# Editing a minibinder against an archaeal exosome protein

The target, an exosome protein from Archaea: MDVKKIGSVFTSAEIELIVHATESLDKLIDALGSTLGVRSSILTREVLTGHHGNEIILLKGGVVGDDARNLADRLMGSLSSEDILRIYRDFDLYTDNRSSFYIRISKQEMVKGRIRLSQSDAVRIRLRLAKRMHKASLEALRSALVG

The starting design, a 94-residue minibinder: GRTFELEKGITLTVSVKDGKATLIIKVPEKYLDDKKFLEKMVKKALKIVKEKGKKEGMINNPDNIRIFIKDPKGYVIYVDINPKGEIIFDYPIQ

The site is mostly a sheet of the target's strands, carrying hydrophobic I18, L48 and L58, acidic E14 and E16, and basic R104, R124, R126 and R128. Around it lie loops bearing H20, H51 and D96.

All structures and effects here come from computation, not experiment. Each mutant is built on the best design so far, called the reference, and compared with it. Edits always name binder residues.

## The sheet and its bordering histidines

Q: What does K20L/L32V do to the starting design?

A: It is expected to hurt. The binder's strand residue K20 forms a salt bridge with the target's E16, which leucine hardly reaches. In a binder loop, V32 rests against the target's H51 as L32 does. The lost charge pair is the likelier cause, though the edits are not separated.

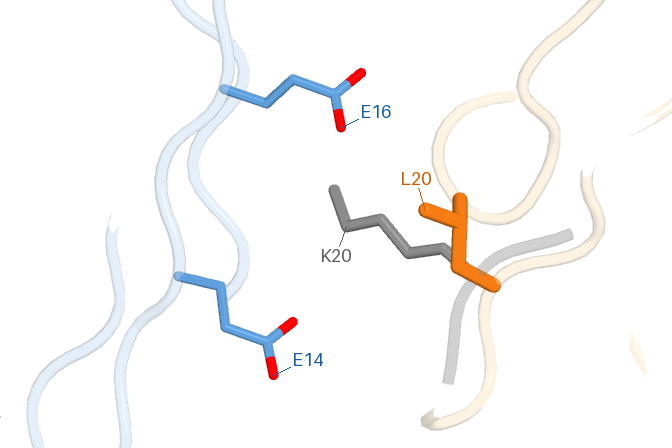
K20L near the target's E14 and E16, with the old side chain gray, the new one orange and target residues blue. These views use one predicted model apiece and draw its polar contacts as dashes; a bond that most other predictions lack is treated as absent in the text.

Q: How does I81Q/D90E fare, with both edits on strands?

A: It is predicted to be harmless, and the reference stays. Binder position 81 hydrogen-bonds to the target's R104 through its backbone, which glutamine does too. E90 keeps the hydrogen bond to the target's H20 and adds one to the backbone of D121, perhaps offset by that residue's nearby negative charge.

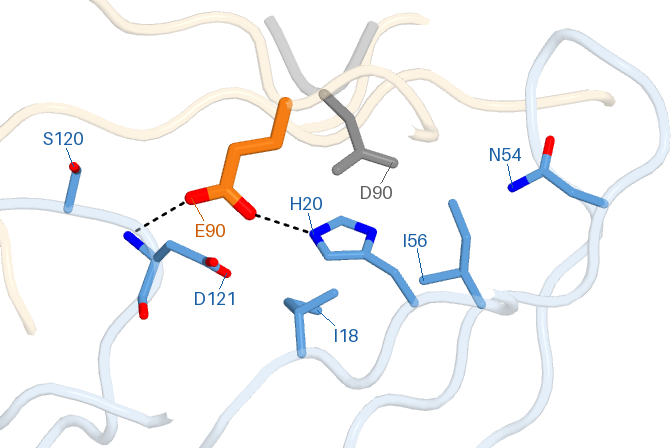
D90E among the target's H20, N54, S120 and D121.

Q: And D80E/D90T?

A: Computed binding goes down. The binder's strand residue D80 makes salt bridges with the target's R104 and R124. Glutamate has the same charge but is longer, and meets the target's S120 and D121 backbone instead. T90 touches the target's H20 without hydrogen-bonding to it. Either loss could matter.

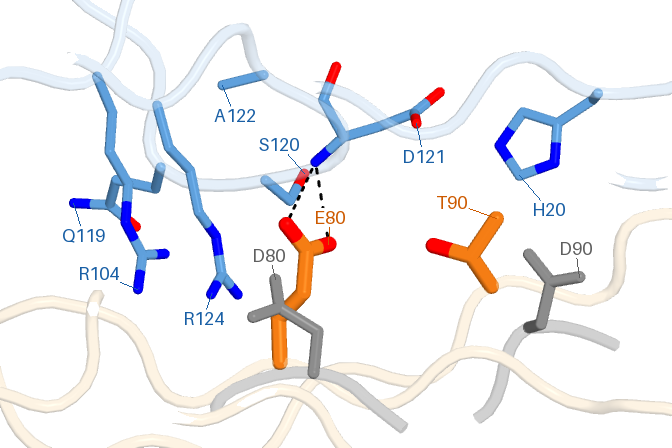
D80E/D90T with the target's H20, R104, S120, D121 and R124.

Q: What about the uncharged replacements D18N/D90S?

A: This mutant scores below the reference. The binder's loop residue 18 loses its backbone hydrogen bond to the target's R128, and the short S90 only grazes the target's H20. Removing acids near such a basic surface may also cost electrostatic attraction.

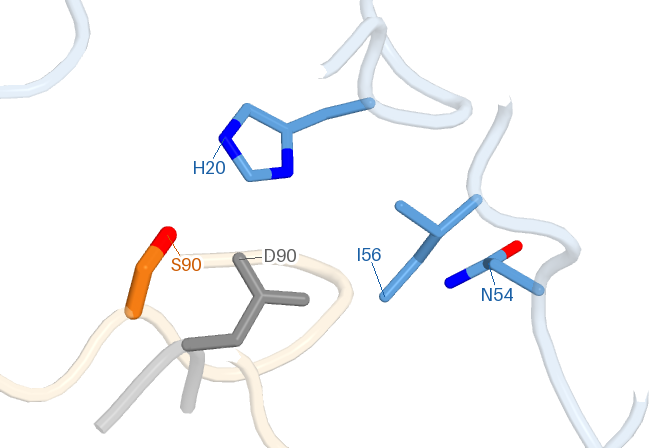
D90S beside the target's H20, N54 and I56.

## The loops facing Y102 and Q119

Q: What happens with N61H/R66T?

A: Computed binding holds about level, so neither edit is kept. In a binder loop, H61 copies asparagine, hydrogen-bonding to the backbone of the target's L93 and lying against Y102. On the next strand, R66 salt-bridges to the target's E16 and touches L58, but sits near the positive K60. T66 trades this for hydrogen bonds to the target's E16 and R124, while the binder's D63 loses its salt bridge to R124 and Y78 its hydrogen bond.

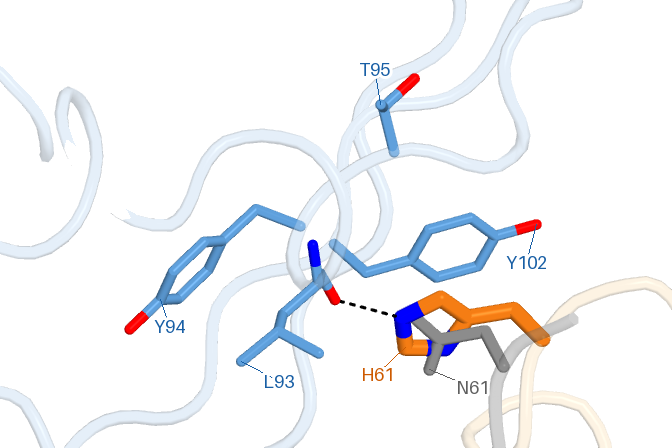
N61H with the target's L93, Y94, T95 and Y102.

Q: Do the loop edits G57N/K84Y/Y91T change anything?

A: The mutant scores about even and is set aside. The binder's N57 now leans on the target's R98. Y84, replacing a lysine that hardly engages, contacts the target's L93 and Q119 and hydrogen-bonds to the target's own D90. But T91 gives up tyrosine's packing against the target's H51 and H52, so gains and losses may cancel.

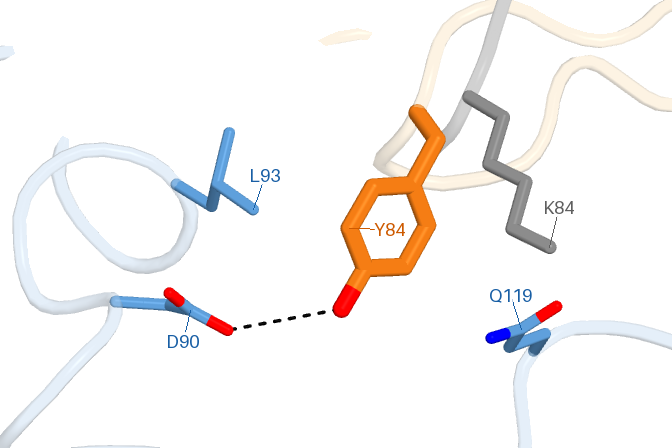
K84Y near the target's D90, L93 and Q119.

## The middle of the interface

Q: How does P62D/F68L/D71S compare?

A: It underperforms badly in silico, and no reliable bound arrangement emerges. In the reference, the binder's strand residue F68 lies on the target's L48, while P62 and D71 only brush the target. Losing the aromatic ring or proline's loop stiffening could be responsible, but there are no new contacts to judge by.

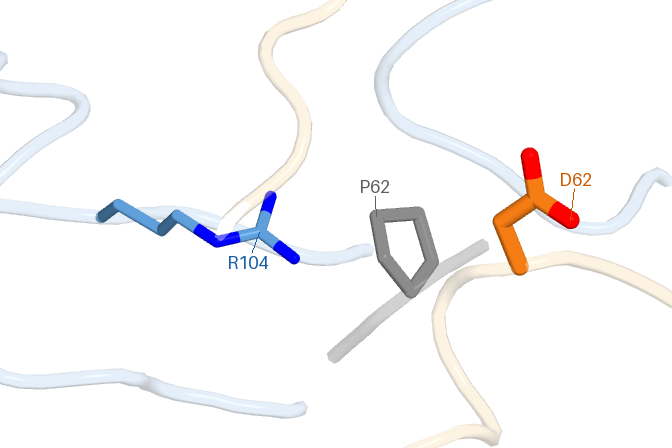
P62D beside the target's R104.

Q: What is the effect of K55Q/N64Y?

A: Computed binding drops sharply. Binder position 55, in a helix, has no lasting target contact either way. The loop residue N64 hydrogen-bonds to the target's Y102 and R126, whereas tyrosine merely rests on R126, and the binder's N60 also lets go of the target's D96. A large ring probably fits poorly where a compact amide links polar partners.

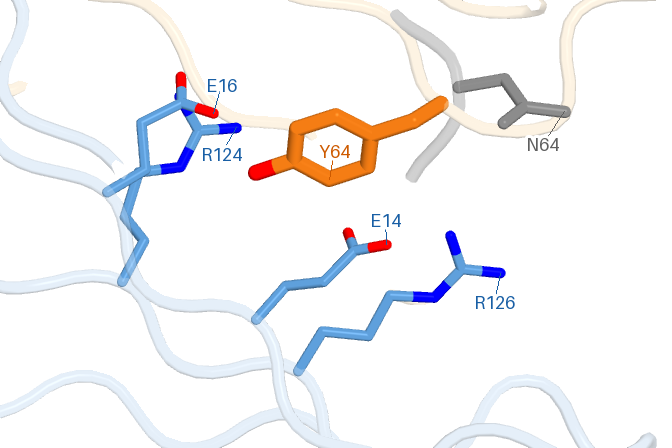
N64Y with the target's E14, E16, R124 and R126, showing the old binder laid onto the new pose.

## The edges of the site

Q: What comes of D18S/K20E?

A: It is predicted to be harmful. The binder's S18 keeps the backbone hydrogen bond to the target's R128. E20, however, replaces a salt bridge with a negative charge near the target's E14 and E16. Repulsion is a plausible reason, and together with K20L this suggests a preference for a positive side chain.

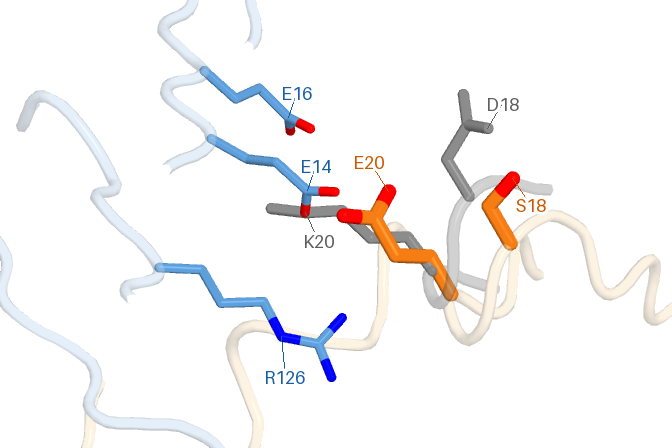
K20E and D18S near the target's E14, E16 and R126.

Q: Where does the loop pair L32M/N61H land?

A: It outperforms the starting design in silico and becomes the reference. The binder's M32 still lies against the target's H51, and H61 keeps its contacts with L93 and Y102. The binder's D71 now touches and hydrogen-bonds to H51, while D63 swaps its salt bridge with the target's R124 for a backbone hydrogen bond. Flexible methionine may let the H51 region settle better, but neither edit is tested alone.

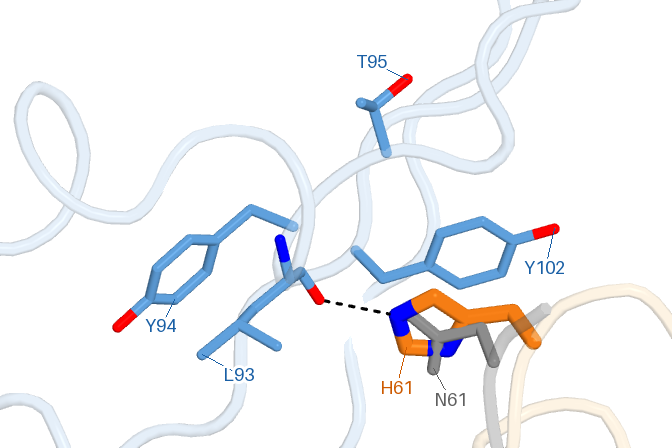
N61H against the target's L93, Y94, T95 and Y102.

## Around R104 and R124

Q: With M32 and H61 in place, what does D18F/G57A/Y78F do?

A: It is expected to hurt. The binder's F18 retains the backbone hydrogen bond to the target's R128, but A57 loses the one glycine makes to R98. On a strand, F78 still covers the target's I18 but lacks the hydroxyl that bonds to R124. The binder's D71 also leaves the target's H51, so no single cause stands out.

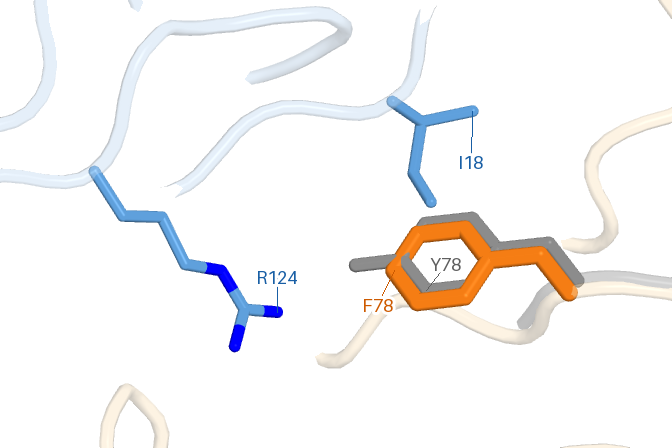
Y78F between the target's I18 and R124.

Q: What follows from the strand edits D71E/D80T/D90N?

A: Computed binding goes down, and the binder shifts on the target. Its E71 no longer holds the target's H51, T80 cannot form salt bridges with R104 and R124, and N90 turns from H20 to D121. With so much changing, the blame cannot be assigned to one edit.

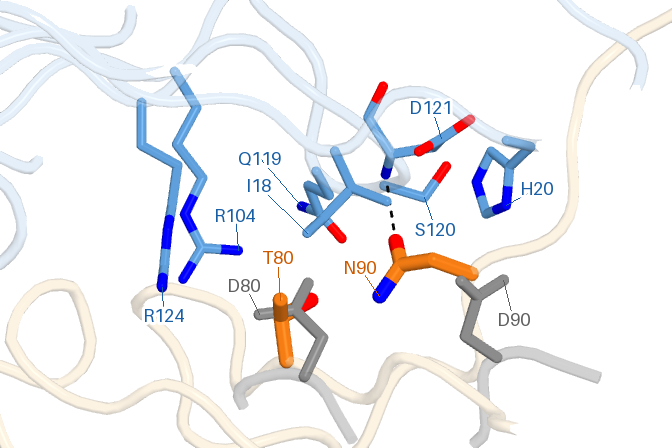
D80T and D90N with the target's H20, R104, D121 and R124.

Q: How does D80M/P92Q perform?

A: It scores below the reference. The binder's uncharged M80 loses the salt bridges to the target's R104 and R124 and just skims D121. Near the binder's C terminus, Q92 gives up proline's packing on the target's H52 and N54. Glutamate, threonine and methionine at 80 all lose the arginine pairing, suggesting that aspartate's length matters along with its charge.

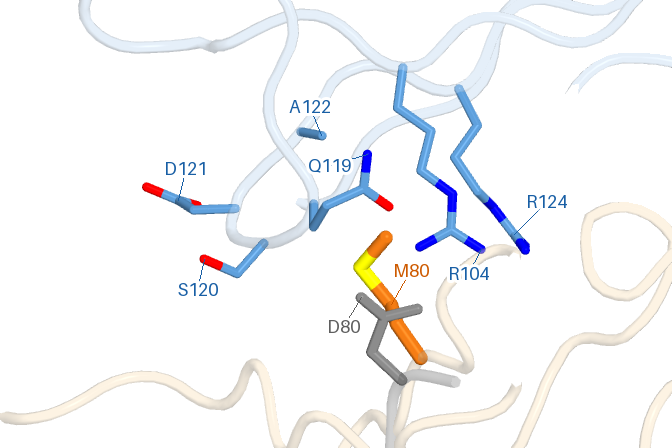
D80M near the target's R104, D121 and R124.

## The strand over E16 and the chain ends

Q: What is the result of N60R/R66T/P92G?

A: It is predicted to be helpful, and all three edits join the reference. The binder's G92 hydrogen-bonds through its backbone to the target's A21 and N54, plausibly because glycine is flexible and has the backbone NH that proline lacks. T66 again bonds to the target's E16 and R124, and the binder's F68 gains contact with I18. R60 moves from the target's D96 to lie against R98 despite their like charges. R66T gave no net gain alongside N61H earlier, and the credit here stays shared.

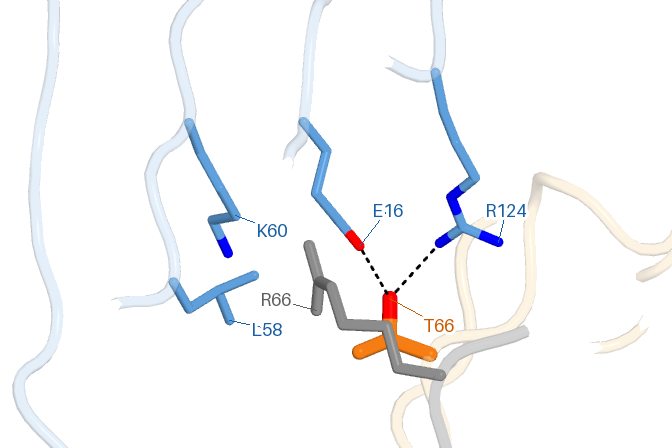
R66T with the target's E16, L58, K60 and R124.

Q: How does the new reference take T66I/Y78Q?

A: The mutant underperforms in silico. The binder's I66 touches the target's L58 but cannot make threonine's hydrogen bonds to E16 and R124. Q78 still contacts the target's I18, though without a ring, and the binder's F68 loses I18 and L58. Position 66 seems to favor a polar group, and the neighboring hydrophobic packing may suffer too.

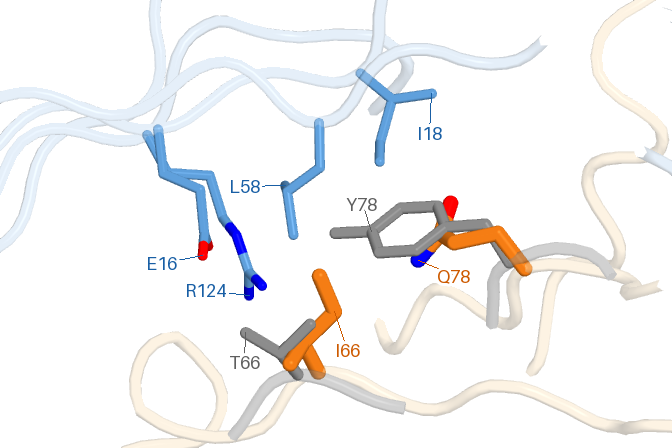
T66I/Y78Q over the target's E16, I18, L58 and R124.

Q: And G1S/R2D/N82T?

A: It is predicted to be neutral, leaving the reference unchanged. Binder positions 1 and 2 make no lasting target contact before or after, and T82, like asparagine, only skirts the target's R104 and Q119. Such peripheral positions probably have little influence.

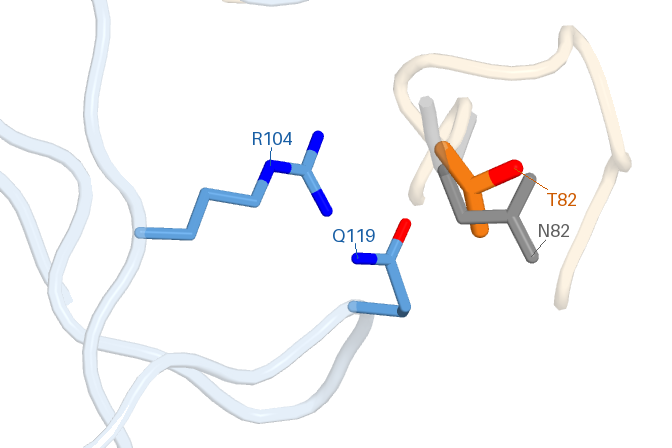
N82T beside the target's R104 and Q119.

## What this target wants

The best design carries L32M/N60R/N61H/R66T/P92G, scores above the start and has a confidently predicted interface.

Its sequence: GRTFELEKGITLTVSVKDGKATLIIKVPEKYMDDKKFLEKMVKKALKIVKEKGKKEGMIRHPDNITIFIKDPKGYVIYVDINPKGEIIFDYGIQ

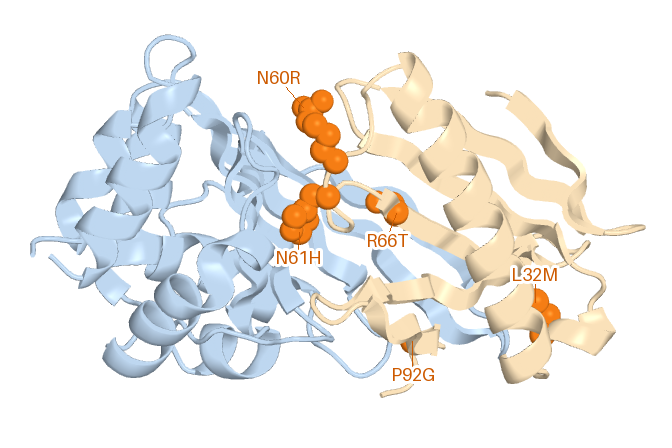
The final complex, with the target pale blue, the binder pale orange and side chains that differ from the start as orange spheres.

The predictions favor a hydrophobic center, with the binder's F68, V76 and Y78 covering the target's I18, L48 and L58, and V76 pairing backbone to backbone with T49 and H51. Around it they favor matched polar groups on the binder: aspartates at 63 and 80 for the target's R104 and R124, a compact asparagine at 64 for Y102 and R126, threonine at 66 for E16 and R124, lysine at 20 for the E14/E16 patch, and an acid at 90 for H20.

At the rim, the favored binder has M32 on the target's H51, R60 on R98, H61 on Y102, and G92 offering its backbone to A21 and N54. These edits arrive in groups, so their individual worth is uncertain.

The predictions disfavor mutants that replace the binder's D80 or D18, remove the positive charge at 20 or the acid at 90, put a hydrophobic side chain at 66, or replace Y78. The steepest computed losses accompany a bulky ring at 64 and the combination P62D/F68L/D71S.